A phenylalanine in a loop of Exosporium protein D, from Bacillaceae, is the landmark of this binding site. Beside it run strands that mix further phenylalanines with glycines and acidic residues, and against this surface sits a 64-residue minibinder. All the structures and binding outcomes described here are computed, and none has been measured.

Target sequence: MSTKDKSKNCNCEKMVVLREAFGEIFRPCDGNTYTLIEATATPMENVVAEIGNFGDCSVTFHFLQENGGTINKTVPANTGVRVVQIPGRILLVSVTCNCPCGTGSQCDAGAFVTFSQCVCCCPDDHDD

Starting binder: GKKRKKKKVQVNLEITDPSGKISLLTMILDINLSEDSSDEIWYQKALMEARRILLPLGFKVKPV

Computed backbone of the complex, before any changes:
């Protein structure tokens, strides 16, 4: 049992707001992973991502889910933009600049995401 | 390593400001890509650059 019978109700009406975020990197093709977009307060839901690779190496975009899973999307060099729908509740979007690490090779990648977030406003009017 | 080239790319946008007002905007953007990139890739990069500039200002951006 919750031992608190007093309803400190967060009597929230859920509001779904649509949001957009953007991140990009310009780095060597060095095998490193870089953060592009980080959820702030609540996870990103219903993610539609425009993931772009304008560089010389393939890149892998990582969508970290709240449950600990990761959805990976690899985009070949010089492809431009792919549009993907990403299931689940997403905490972080990052990108790996894959090798082979050729001299002068540039990793030029970015992601634009649209997503929904649930927003609650909780008037504390049942504090009894 | 492929050689990169700098080129001016025009994008035509429908923008929505923070108050909800919709306007048309033409941007000419300096884009730096591999010289082998197709015209569509140049355009896609330019659109991403427009979003990089406009999203922090609170605009929504839709290509026309």
């Amino acid at each position: 049992m919750s031992t608190k019978d007093k309803s400190k109700n967060c009597n929230c009406e859920k509001m779904v707001v649509l949001r957009e975020a953007f991140g990009e990197i310009f780095r060597p093709c060095d095998g490193n992973t870089y953060t592009l977009i980080e959820a702030t307060a609540t996870p990103m839901e219903n993610v539609v991502a425009e993931i772009g690779n304008f560089g010389d190496c393939s890149v892998t975009f990582h969508f970290l889910q709240e449950n600990g899973g990761t959805i990976n999307k690899t985009v070949p060099a010089n492809t431009g933009v792919r549009v993907v729908q990403i299931p689940g509740r997403i905490l972080l979007v990052s990108v790996t600049c894959n090798c082979p690490c050729g001299t002068g090779s540039q990793c030029d990648a970015g992601a634009f995401v649209t997503f929904s977030q649930c927003v609650c406003c909780c008037p504390d009017d049942h504090d009894d | 390593g492929k050689k990169r080239k700098k080129k001016k790319v025009q994008v035509n946008l429908e923008i929505t400001d923070p108050s909800g007002k919709i306007s048309l905007l033409t941007m000419i953007l300096d884009i730096n890509l591999s010289e082998d990139s197709s015209d569509e890739i140049w355009y896609q990069k330019a659109l991403m650059e427009a979003r990089r500039i406009l999203l922090p200002l609170g605009f929504k951006v839709k290509p026309v």

That loop residue is F54 of the target, and the binder's L33, I41, Q44, K45 and M48 gather around it. The binder's first helix supplies most of the interface, with help from two strands. Each step makes one mutation in the running best, which at first is the starting design.

## Step 1: R4W

R4, on the binder's first strand, lies against the target's F26 and forms a salt bridge with D108. Replacing it with tryptophan is predicted to diminish binding. The indole keeps the F26 contact and reaches the target's Q106, but it cannot pair with a carboxylate, so the added packing probably fails to repay the lost salt bridge. Arginine stays.

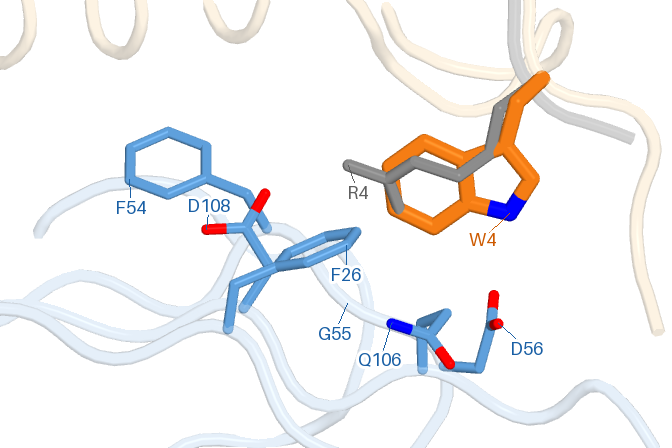
R4W near the target's F26, Q106 and D108, with the old side chain in gray, the new one in orange and target residues in blue. Dashes in these pictures mark polar contacts in a single prediction; a bond that most other predictions lack is treated as absent in the text.

## Step 2: K45Y

On the binder's helix, K45 rests against the target's F54 and pairs its charge with D108. With tyrosine here, computed binding goes down sharply. The variant cannot be placed on the target with confidence, so there are no new contacts to read. Losing a positive charge beside D108 is a plausible cause, as is the bulk of the ring, and the mutation is dropped.

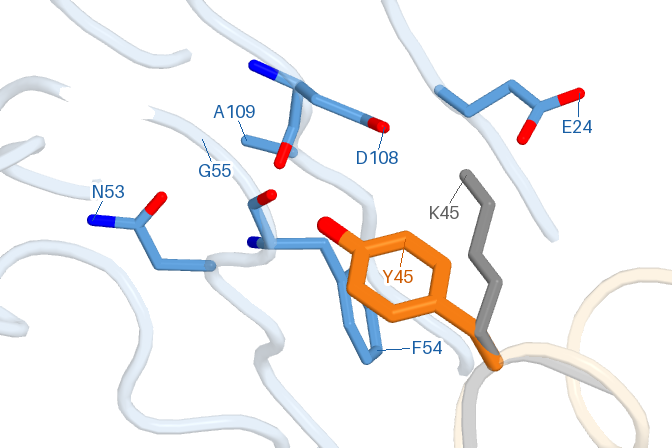
K45Y laid onto the earlier design's pose, with the target's E24, F54 and D108.

## Step 3: K45A

Alanine cuts the same lysine back to a methyl group, removing the atoms that reach toward F54 and D108. The result is a large predicted loss, again with no reliable model of the complex. Since alanine is unlikely to crowd anything, the simpler reading of both results is that the lysine's own interactions matter. K45 is retained.

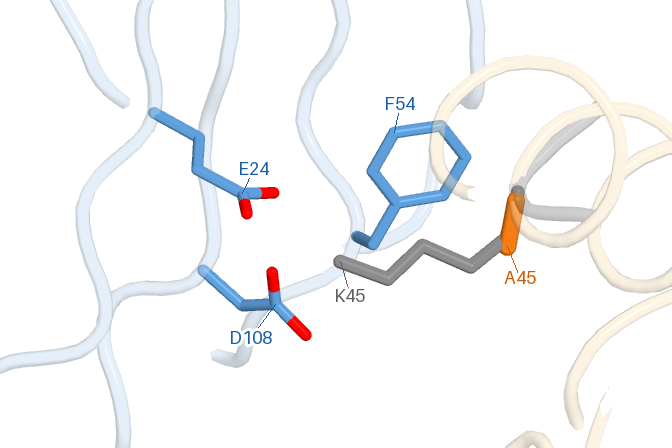
K45A superimposed on the earlier design's pose, beside the target's E24, F54 and D108.

## Step 4: K45F

Phenylalanine puts a purely nonpolar ring where K45 meets the target's F54 and D108. Computed binding falls steeply, and the binder's placement is once more uncertain. All three replacements lack a positive charge on a long, flexible chain. That combination seems to suit a spot where an aromatic ring and a carboxylate lie close together, and the running best keeps it.

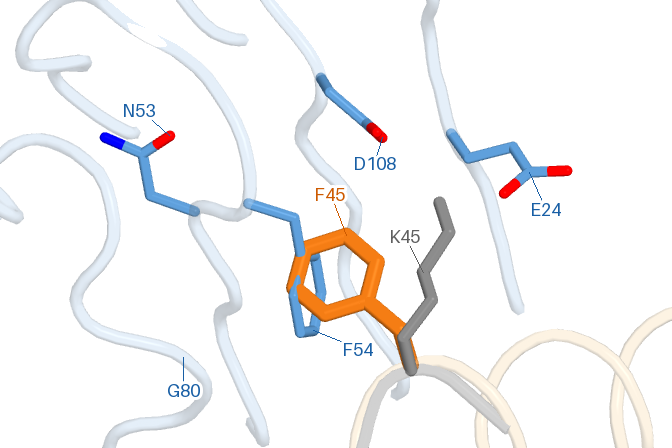
K45F overlaid on the earlier design's pose, among the target's E24, N53, F54 and D108.

## Step 5: Q44V

The helix residue Q44 touches the target's F54 and V81 and hydrogen bonds to the backbone of V81. Valine in its place is predicted to diminish binding greatly. It still touches both residues but has no amide for the hydrogen bond, and farther along the helix L55 loses contact with the target's E20. The bond to the backbone likely helps hold the helix in register, so glutamine remains.

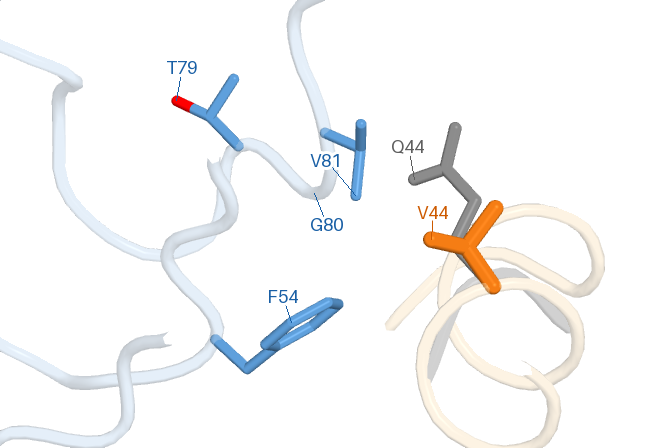
Q44V with the target's F54, T79, G80 and V81.

## Step 6: I41S

A turn earlier in the helix, I41 nestles against the target's F54, N78 and T79. Mutating it to serine gives a predicted loss. Serine only grazes F54, T79 and G80, and the binder's L55 comes away from E20, although R4 gains a hydrogen bond to the F54 backbone. A small polar group apparently leaves this patch underfilled, and isoleucine is kept.

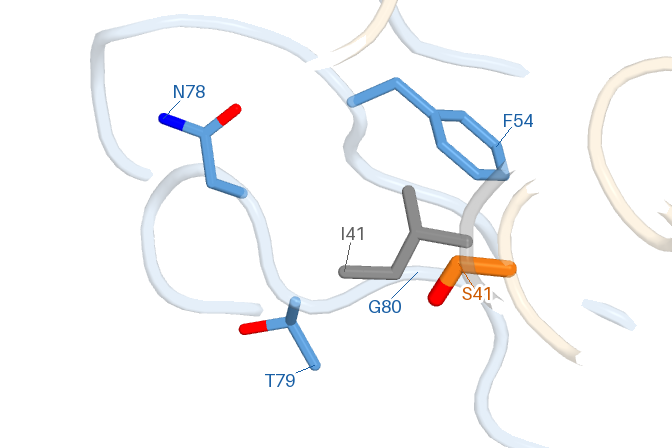
I41S beside the target's F54, N78, T79 and G80.

## Step 7: L55P

Toward the other end of the helix, L55 contacts the target's E20 and F112. With proline there, computed binding is essentially unchanged. The new residue makes only a glancing contact with E20, which suggests that the leucine's packing is dispensable in this design. Proline often disrupts helices but appears to be tolerated here. With no gain, the running best keeps leucine.

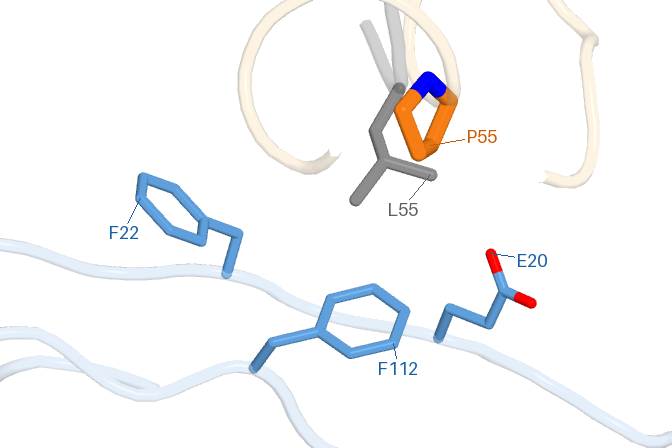
L55P near the target's E20, F22 and F112.

## Step 8: R52H

The binder's R52, also on the helix, leans on the target's F22 and makes a salt bridge with E24. Computed binding goes down when it becomes histidine. The imidazole still meets F22 and hydrogen bonds to E24, but it is shorter and mostly uncharged. A full positive charge is probably the better partner for this glutamate, and R52 stays.

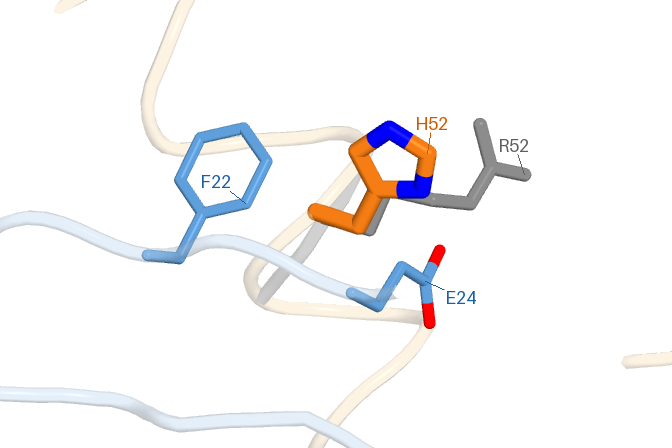
R52H with the target's F22 and E24.

## Step 9: L33K

L33 reaches the target's F54 from the binder's second strand. A lysine here is predicted to diminish binding, even though it preserves that contact and adds a hydrogen bond to the target's N78. The contacts alone do not explain the loss; one possibility is the cost of partly burying a charge. The mutation is set aside.

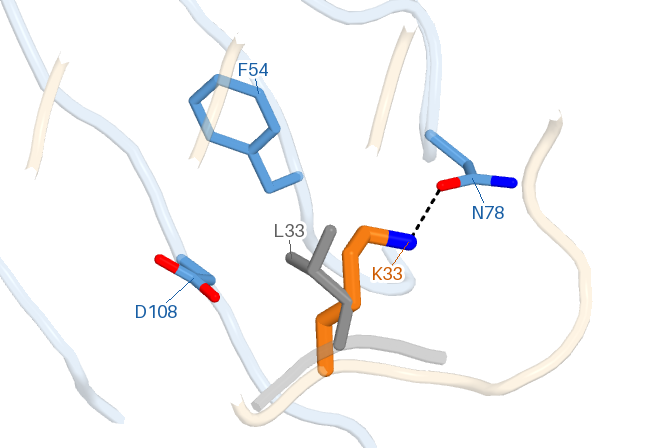
L33K near the target's F54, N78 and D108.

## Step 10: L55Y

Tyrosine now replaces the binder's L55, the neighbour of the target's E20 and F112. This brings a predicted loss. The ring touches both residues and hydrogen bonds to E20, while the distant R4 leaves the target's F26 and picks up a salt bridge with D56. Nothing in the local contacts accounts for the result, though the larger side chain may nudge the whole binder. Leucine is retained.

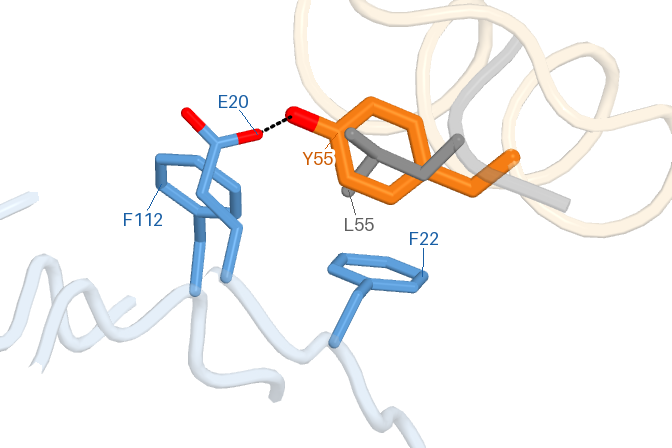
L55Y beside the target's E20, F22 and F112.

## Step 11: L55K

Lysine brings a positive charge to the same position, where leucine meets E20 and F112. Computed binding goes down. The lysine lies along E20 without forming a salt bridge and no longer reaches F112. Proline also gives up F112, with no predicted cost, so an unpaired charge is the likelier explanation. The running best is unchanged.

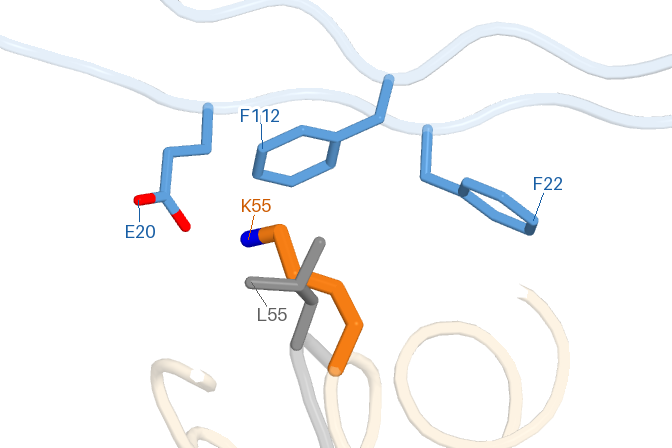
L55K with the target's E20, F22 and F112.

## Step 12: R51I

The helix residue R51 forms a salt bridge with the target's E50 and rests on F112. Changing it to isoleucine is predicted to boost binding. The salt bridge is gone, but I51 sits against both F22 and F112, and a branched hydrocarbon probably suits these rings better than a charged group does.

Elsewhere, the binder's L55 trades F112 for A21, and G1 gains a backbone hydrogen bond with the target's T103. R51I is carried forward into the running best.

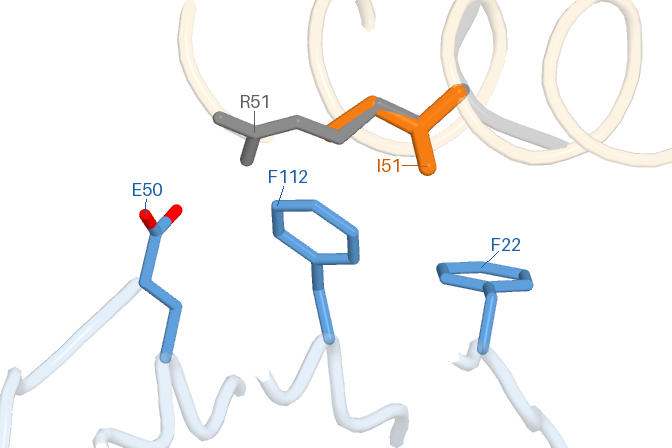
R51I among the target's F22, E50 and F112.

## Step 13: G1D

G1, in the loop at the binder's amino terminus, now bonds backbone to backbone with the target's T103. Mutating it to aspartate leaves computed binding about where it was. D1 makes no lasting contact with the target, so the terminal hydrogen bond appears to contribute little, as might be expected of a mobile chain end. Glycine stays.

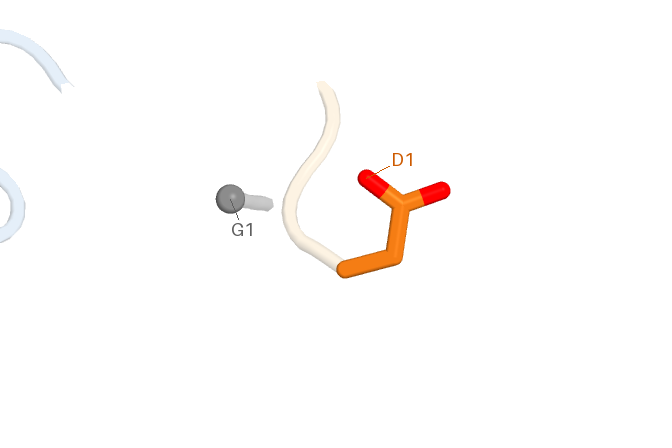
G1D with the old binder laid onto the new pose and no target residue close enough to be drawn.

## Step 14: M48F

In the middle of the helix's binding face, M48 touches the target's F22, F54, G110 and A111. With phenylalanine in its place, computed binding goes up. The ring keeps F22, F54 and G110, lets go of A111, and extends to E50, V81 and F112. Glycine has no side chain, so G110 likely leaves a hollow among the target's aromatic rings that phenylalanine fills more completely.

Nearby, the binder's I41 gains contact with G80, and K45 adds a salt bridge with E24. M48F joins R51I in the running best.

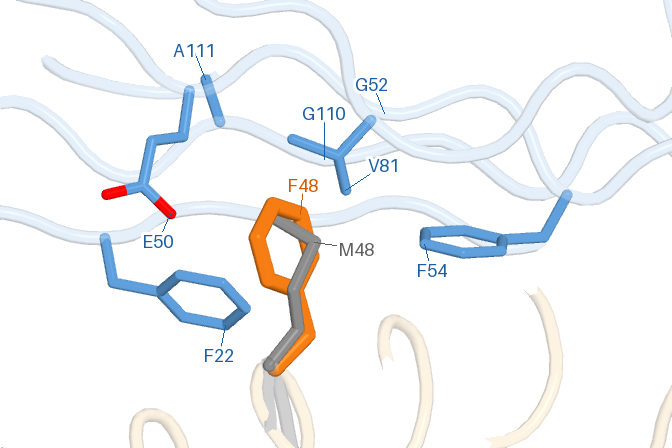
M48F with the target's F22, E50, F54, V81 and G110.

## Step 15: L55S

In the current running best, L55 lies against the target's E20 and A21. Substituting serine produces a predicted loss, and the small side chain has no persistent contact with the target. Taken with tyrosine, lysine and proline, this hints that nonpolar character matters more here than any particular contact, although those mutations were made in the starting design. Leucine remains.

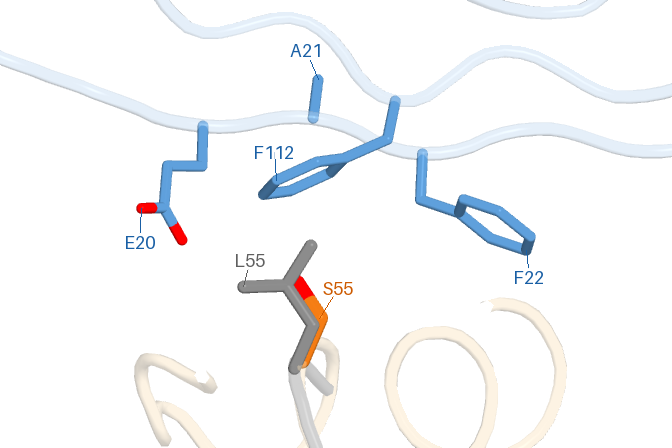
L55S near the target's E20, A21, F22 and F112.

## Step 16: F48S

The binder's F48 spans the target's F22, E50, F54, V81, G110 and F112. Exchanging it for serine is predicted to diminish binding severely. Serine just brushes F22 and E24, and I41 loses its contact with the target's G80. The order of phenylalanine, then methionine, then serine fits a hollow that rewards being filled with nonpolar bulk. F48 is kept.

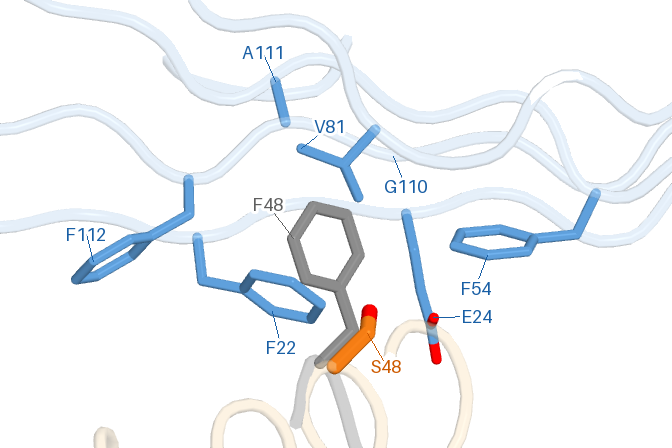
F48S among the target's F22, E24, F54, V81, G110 and F112.

## The final design

The best design overall carries R51I and M48F. Its computed binding is far better than that of the starting design, and its interface is modelled with confidence.

Final binder: GKKRKKKKVQVNLEITDPSGKISLLTMILDINLSEDSSDEIWYQKALFEAIRILLPLGFKVKPV

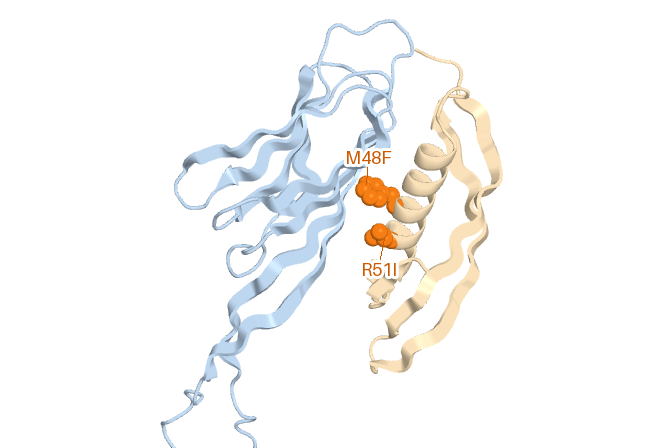
The whole final complex, with the target in pale blue, the binder in pale orange and the side chains changed by M48F and R51I as orange spheres.

## What this target wants from a binder

The predictions favor a helix that lays nonpolar side chains on the target's aromatic patch. An aromatic ring at binder position 48 fits among F22, F54 and F112, and isoleucine at 51 does better than arginine despite giving up a salt bridge. The hydrophobic I41 and L33 complete the packing around the target's F54.

Around that core, the predictions favor specific polar partners. The most sensitive are the binder's Q44, bonded to the V81 backbone, and K45, paired with D108 and E24. Arginines at binder positions 52 and 4 each combine contact with a phenylalanine and a salbridge to a nearby acid.

The changes to avoid, as modelled, are removing those charges or the Q44 amide, putting small polar residues at 41 or 48, and putting lysine at 33. Position 1 tolerates aspartate, while position 55 accepts leucine or proline but fares worse with tyrosine, lysine or serine. An added hydrogen bond, as at 33 or 55, is not in itself enough to raise predicted binding.